# Editing a minibinder against an acyl carrier protein

The target was an acyl carrier protein from Ancylobacter.

Target sequence: MQTSLDSERVLRWIVIYLAVISGEDSETIDLDSHLSHFDIDSVDAVEMALQFETTFNRPIGAEFFLVSELTIRELAGRIVANAAGHHV

Starting binder sequence: SPEEEEEIRKALIYLRSILERLKEEYSDPEIQKMVNRLLKQISKLLRNRTPDSEMHLKIIAFLLKALIARIKAQQ

Here is the predicted structure of the unmutated complex.
């Protein structure tokens, strides 16, 4: 695996995941929409974190997906920044 | 690759068959809602593939597995 996350790939994954759980088309999802739009509860967040780990071969805390005031764009940025902090 | 595309297609058809059985078996509105959402996404991928089709398929498969686990937990 790469030593850093590809920000575009993370963003696309978030968009597709949220499209699937909401029933929306991924093409219509606004990156400046807040996570609160998707009604992510703690079970949803744990499931999303597990899928992230499988997809990107690194763990993530479920709490990343529970910060409801973040936009999709901001969430992607936090995830990529967090992964960069693990490369000491 | 044509082999990868065919594997994705076969996986989508397999997941569709599972979802159709769940739709018939369970009348719970929340189960119906999620099943219909996943079926909609499968139909979209069968019509038009993208470079992200494998990622999309894996998300659908994971959520179907999670749905089945929730159903079993209620029994």
């Amino acid at each position: 695996m790469q030593t850093s996350l590809d920000s575009e790939r993370v963003l696309r994954w978030i968009v597709i995941y949220l499209a699937v759980i909401s029933g929306e088309d991924s093409e219509t999802i606004d990156l400046d929409s807040h996570l609160s739009h998707f009604d992510i509860d703690s079970v949803d967040a744990v499931e999303m974190a597990l899928q992230f780990e499988t997809t990107f071969n690194r763990p993530i805390g479920a709490e990343f997906f529970l910060v409801s005031e973040l936009t999709i764009r901001e969430l992607a940025g936090r995830i990529v920044a967090n992964a960069a902090g693990h490369h000491v | 690759s044509p082999e990868e595309e065919e594997e994705i297609r076969k996986a989508l058809i397999y997941l569709r068959s599972i979802l159709e059985r769940l739709k018939e078996e369970y009348s719970d509105p929340e189960i119906q809602k999620m099943v219909n959402r996943l079926l909609k996404q499968i139909s979209k991928l069968l019509r038009n593939r993208t470079p992200d089709s494998e990622m999309h398929l894996k998300i659908i498969a994971f959520l179907l597995k999670a749905l089945i686990a929730r159903i079993k937990a209620q029994q």

All structures and binding effects described here were predicted by computation rather than measured in a laboratory.

## I59Y

Ile59, in binder helix 3, nestled against the target's Trp13, Ile16, Tyr17, Val20 and Gln51. Replacing it with tyrosine sharply reduced predicted binding, and the starting design remained the current lead. The mutant could not be placed reliably on the target, perhaps because this largely hydrophobic site had no room for an aromatic ring.

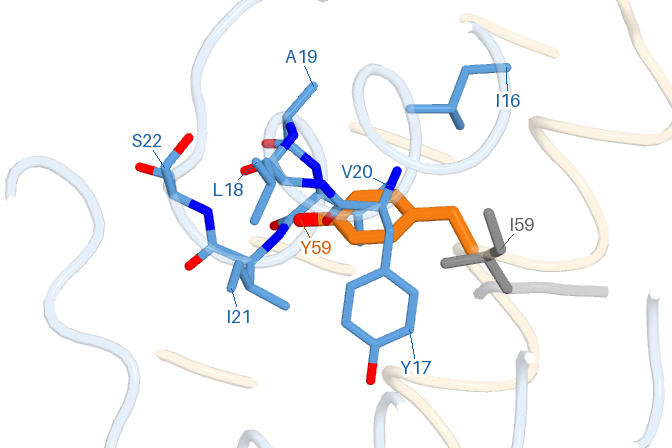
I59Y, overlaid on the earlier design's pose near target residues Ile16 to Ser22, with the old side chain gray, the new one orange and the target's residues blue. Throughout, dashed lines are the polar contacts of just the one model drawn; the text goes by what most predictions agree on, which may be fewer bonds.

## M34V, Q41S and A66R

In binder helix 2, Met34 grazed target Ile21, while Gln41 lay against Val20 and hydrogen-bonded to the Glu24 backbone. Ala66, in helix 3, just reached Glu47. Together the edits lowered predicted affinity. Arg66 formed a salt bridge with Glu47, but Val34 lost contact, Ser41 only brushed Val20, and binder Arg70 lost its bridge to target Asp44. These losses may have outweighed the new ion pair.

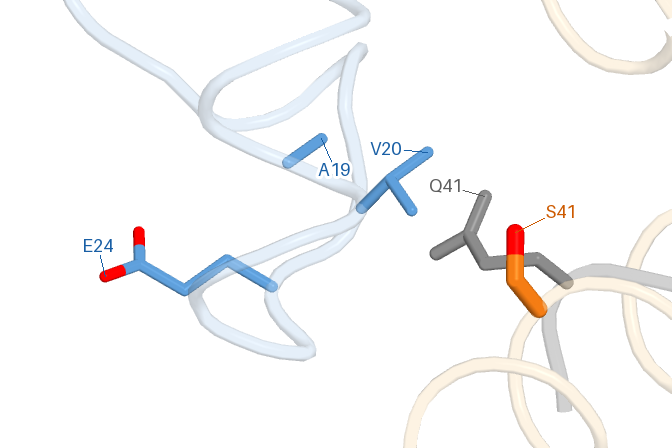
Q41S beside target Ala19, Val20 and Glu24.

## F62T

Phe62 of binder helix 3 rested against target Glu47, Leu50 and Gln51. With threonine there, predicted binding was essentially unchanged, and the current lead stayed. Thr62 retained only the Gln51 contact, suggesting that the ring's wider reach contributed little.

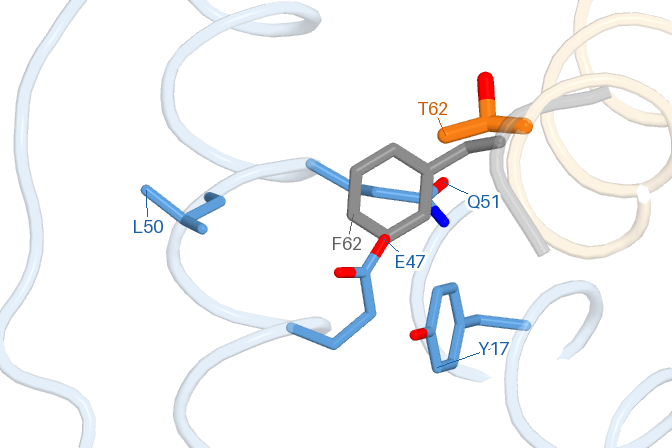
F62T with target Tyr17, Glu47, Leu50 and Gln51.

## L38V

Leu38, in binder helix 2, made only glancing contact with target Val20. The valine mutant underperformed in silico. Val38 no longer reached the target, and binder Lys40 lost its hydrogen bond to the Gly23 backbone. Binder Met55 shifted from Arg9 to Arg12, and Phe62 left Glu47. Leucine may therefore have helped seat the helices.

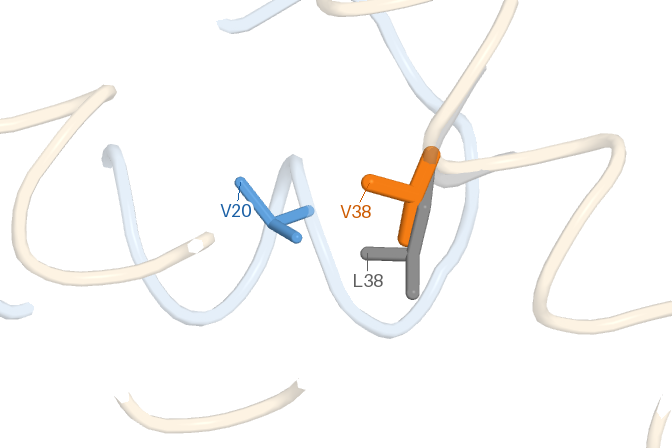
L38V near target Val20.

## R37I

Arg37 of binder helix 2 lay along target Ile21, Ser22 and Gly23, hydrogen-bonding to the backbone of the first two. Isoleucine was predicted to impair binding severely. Ile37 touched Val20 instead, and the link from binder Gln41 to the Glu24 backbone was among other contacts lost. Backbone carbonyls at a helix end are often free to accept hydrogen bonds, which a hydrocarbon side chain cannot supply, and this likely explained the cost.

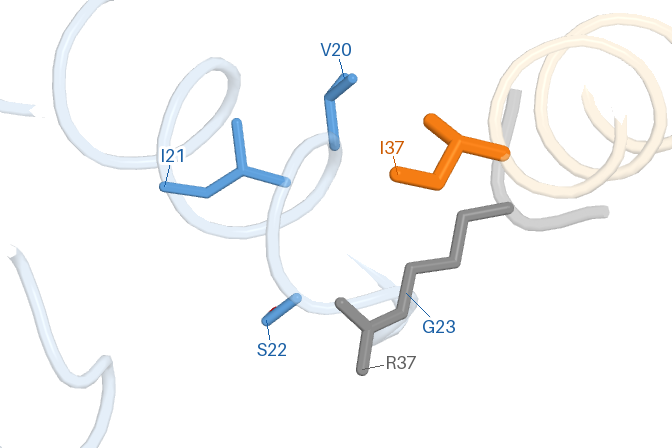
R37I alongside target residues Val20 to Gly23.

## K44R

The binder's Lys44, in helix 2, formed salt bridges with target Asp25 and Glu27. Arginine left predicted affinity about level and was not adopted. Arg44 leaned on Asp25 and hydrogen-bonded to the backbone of Gly23 and Glu24, while binder Lys40 lost its bond to Gly23. One set of polar contacts apparently substituted for another.

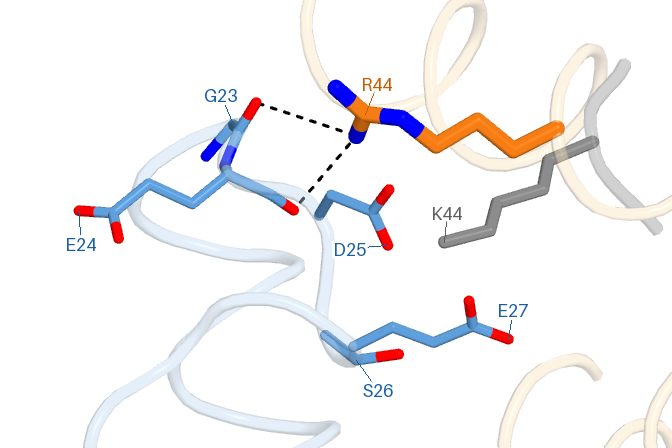
K44R beside target residues Gly23 to Glu27.

## I59L

This edit exchanged binder Ile59, set among the target's Trp13, Ile16, Tyr17, Val20 and Gln51, for its isomer leucine. Predicted affinity decreased steeply, and no dependable binding arrangement emerged. Leucine is similar in size and hydrophobicity but branches farther from the backbone. Taken with the tyrosine mutant, this suggested a site sensitive to exact shape.

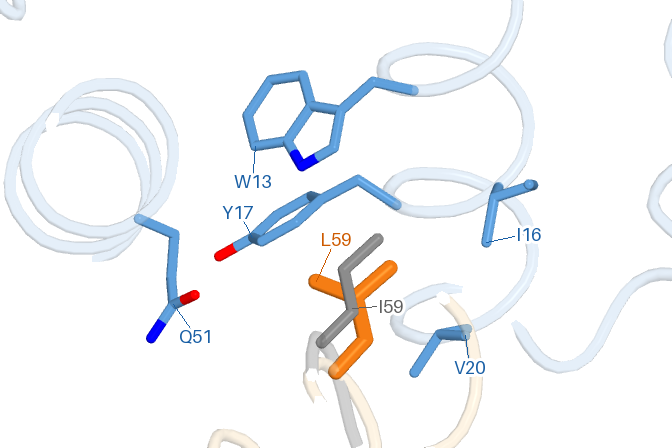
I59L with target Trp13, Ile16, Tyr17, Val20 and Gln51.

## R37H

Binder Arg37, which hydrogen-bonded to the backbone of target Ile21 and Ser22 and also touched Gly23, was changed to histidine. Predicted binding improved, and this mutant became the current lead. His37 kept the bond to Ile21 and settled against Ser22 and Gly23. Unlike isoleucine, histidine can donate a hydrogen bond, and it may have done so with less flexibility to give up than arginine.

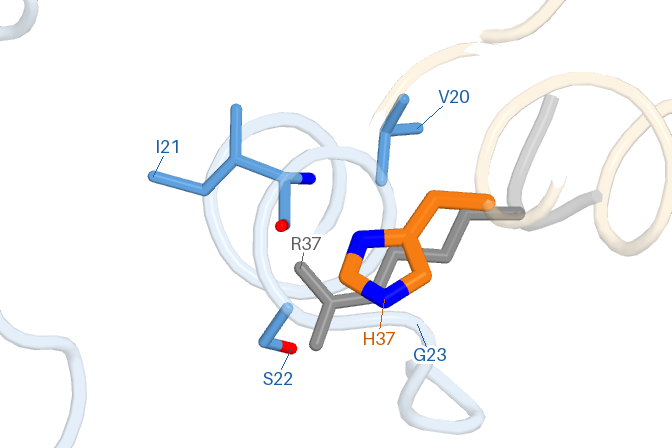
R37H alongside target residues Val20 to Gly23.

## L63E

In the current lead, Leu63 of helix 3 covered target Tyr17, Val20 and Ile21. The glutamate mutant was far inferior by the score. Glu63 hydrogen-bonded to Tyr17 and still touched Ile21, but sat close to the like-charged Glu47. Binder His37 also lost its bond to Ile21, and Arg70 its bridge to Asp44. Charge repulsion and the burial of a carboxylate were the probable causes.

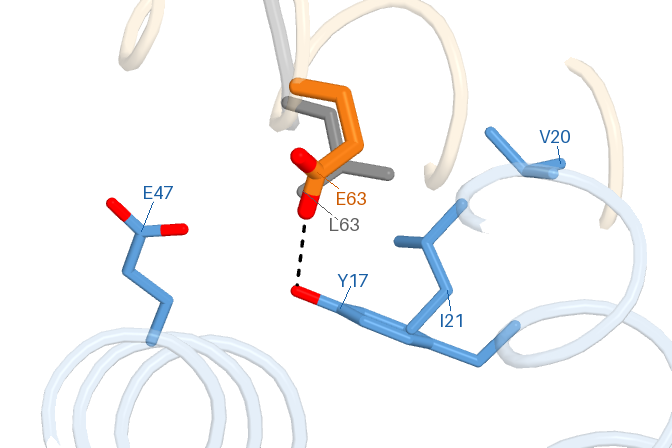
L63E among target Tyr17, Val20, Ile21 and Glu47.

## L57A

Leu57, in binder helix 3, had no lasting contact with the target. Trimming it to alanine made no appreciable difference to predicted binding, and leucine was retained. Ala57 was likewise out of contact, consistent with a position outside the interface.

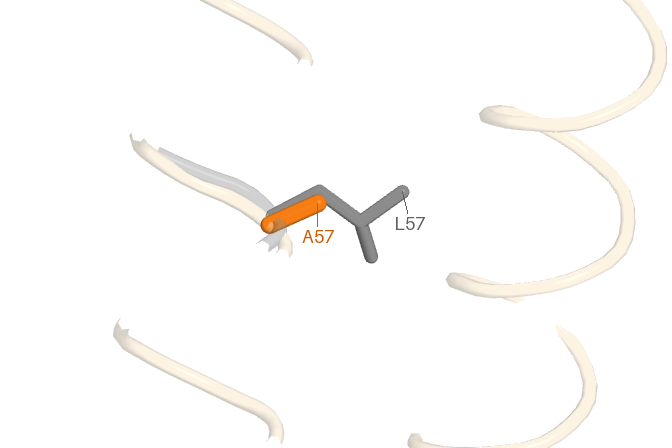
L57A, with no target residue near enough to be drawn.

## H56F, I59L and I60K

These edits all fell in binder helix 3, where His56 touched target Ile16, Ile60 touched Val20, and Ile59 contacted both along with Trp13, Tyr17 and Gln51. The combination was predicted to impair binding greatly, and its placement on the target was uncertain. Because I59L had done the same alone, the effects of Phe56 and Lys60 could not be judged.

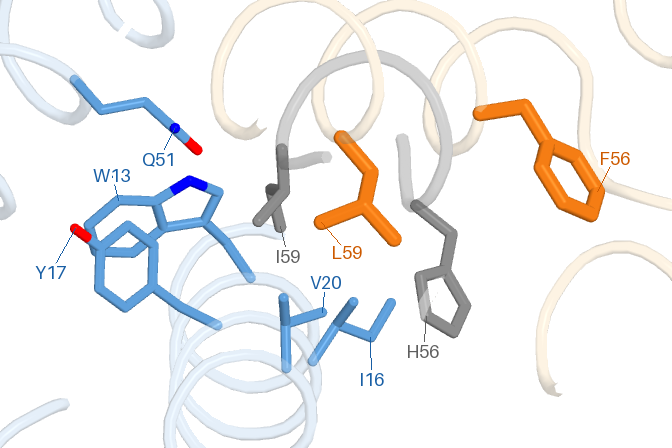
I59L and H56F, overlaid on the earlier design's pose, with target Trp13, Ile16, Tyr17, Val20 and Gln51.

## K40N, K58H and F62V

Binder Lys40 lay against target Gly23 and hydrogen-bonded to its backbone, Lys58 skimmed Gln51, and Phe62 met Glu47, Leu50 and Gln51. Predicted affinity decreased for this mutant. Asn40 fell out of contact, His58 brushed Gln51 and Thr55, and Val62 kept only Gln51. Salt bridges from binder Lys44 to Glu27 and from Arg70 to Asp44 also disappeared. Since threonine had been tolerated at 62, losing Lys40 was a plausible cause, though it was not tested alone.

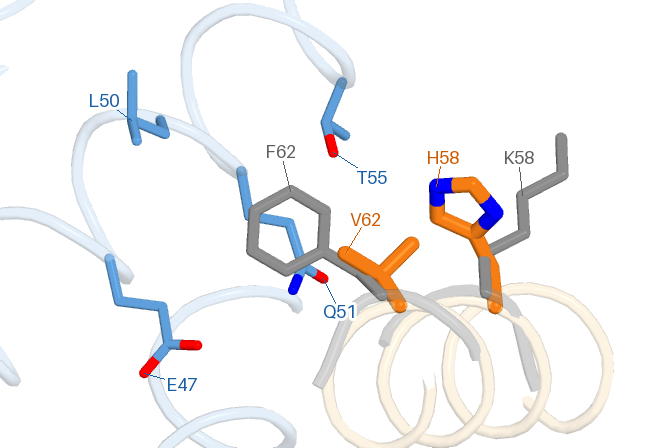
F62V and K58H near target Glu47, Leu50, Gln51 and Thr55.

## Q41F, M55L and A66R

Binder Gln41 touched target Val20 and hydrogen-bonded to the backbone of Ala19 and Glu24. Met55 rested on Trp13 and Ile16, and Ala66 grazed Glu47. With these edits, predicted binding was greatly reduced. Phe41 spread over Ile16, Ala19 and Val20 without the hydrogen bonds, Leu55 kept methionine's partners, and Arg66 paired with Glu47. Binder Asp52 lost contact with Ile16, and Arg70 with Asp44. The ring may have crowded the interface, but no single edit could be blamed.

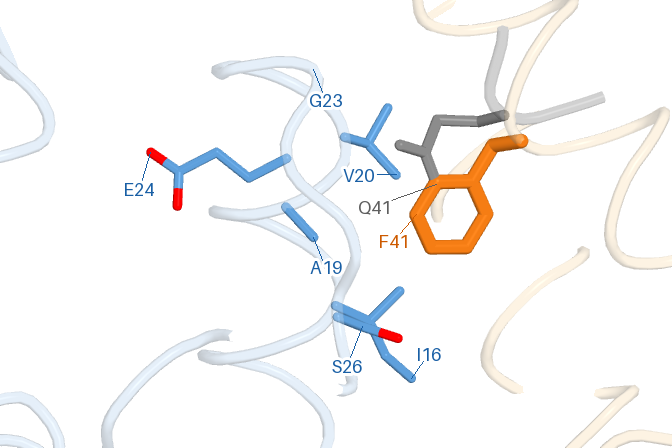
Q41F with target Ile16, Ala19, Val20, Gly23, Glu24 and Ser26.

## R21E

Arg21, in binder helix 1, did not engage the target. Reversing its charge with glutamate left predicted affinity much the same, so the current lead stood. Glu21 made no persistent contact either, and was presumably too distant for its charge to matter.

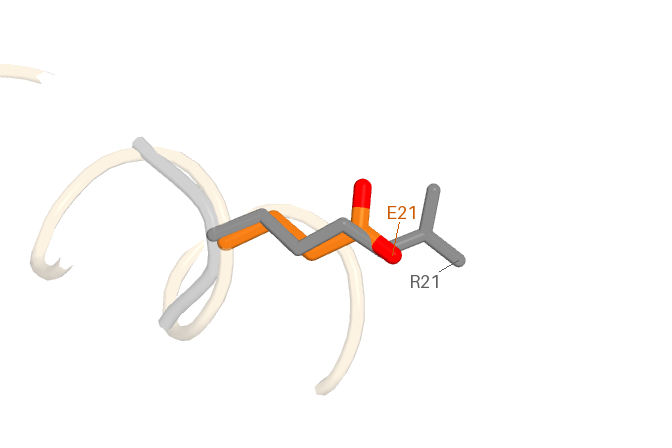
R21E, with no target residue close enough to show.

## L38Y, K44Q and R70Y

Binder Leu38 lightly touched target Val20, Lys44 formed a salt bridge with Glu27, and Arg70 bridged to Asp44 and Glu47. The mutant carrying these edits underperformed the current lead in silico. Tyr38 pressed against Val20, but Gln44 only skimmed Asp25, Tyr70 lost contact, and binder Leu63 left Ile21. Removing positive charges that faced acidic residues probably cost more than the added packing returned.

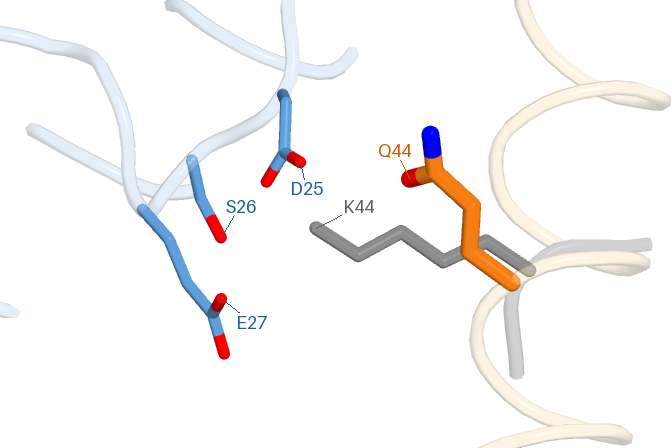
K44Q beside target Asp25, Ser26 and Glu27.

## M34T, Q41N and I42V

In binder helix 2, Met34 grazed target Ile21, Gln41 touched Val20 and bonded to the Ala19 and Glu24 backbone, and Ile42 made no regular target contact. Predicted affinity increased, and this mutant became the current lead. Asn41 kept the Val20 contact without the hydrogen bonds, while Thr34 and Val42 stayed clear of the target. Binder Ile59 lost Gln51, and Arg70 lost Asp44. The contacts did not explain the gain, nor could it be assigned to one edit.

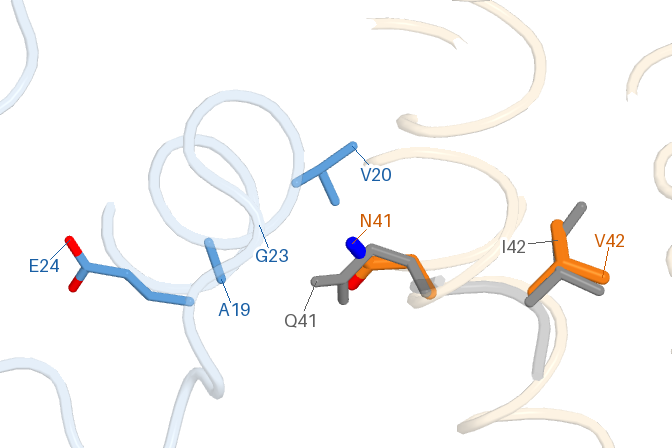
Q41N and I42V near target Ala19, Val20, Gly23 and Glu24.

## The resulting design

The best design carried M34T, R37H, Q41N and I42V. It far outperformed the starting binder in silico, and its interface was predicted with confidence.

Final binder sequence: SPEEEEEIRKALIYLRSILERLKEEYSDPEIQKTVNHLLKNVSKLLRNRTPDSEMHLKIIAFLLKALIARIKAQQ

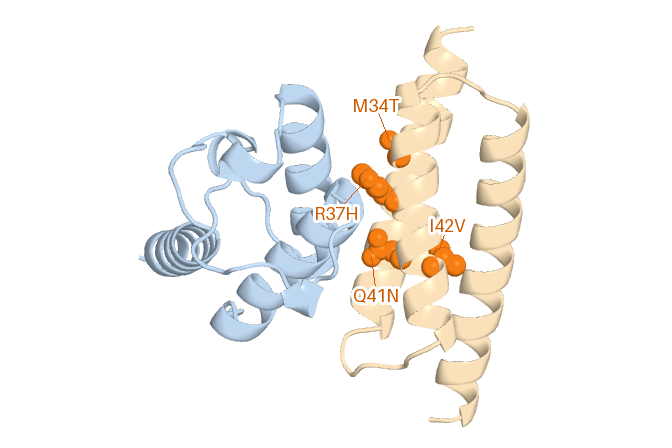
The whole final complex, with the target pale blue, the binder pale orange and the side chains that differ from the start as orange spheres.

## What this target wants from a binder

The predictions favored close hydrophobic packing of binder helix 3 against target Trp13, Ile16, Tyr17, Val20 and their neighbors. Position 59 called for isoleucine over leucine or tyrosine, and position 63 for a nonpolar side chain rather than an acid near Glu47. Binder Met55, His56 and Ile60 completed this surface, while Phe62 could give way to threonine.

Along target Ile21 to Gly23, the predictions favored hydrogen-bond donors to the backbone: histidine at binder position 37, ahead of arginine and far ahead of isoleucine, and probably lysine at 40. Leucine was preferred to valine at 38. Asparagine at 41 was favored only as part of a combination with Thr34 and Val42.

Complementary charges bordered the modelled interface, pairing binder Lys44 with Glu27, Arg70 with Glu47 and Asp52 with Arg12. Arginine served about as well at 44, whereas the mutant lacking positive charge at both 44 and 70 fared worse. Overall, the predictions argued against reshaping Ile59, placing an acid at 63, or removing the donor at 37.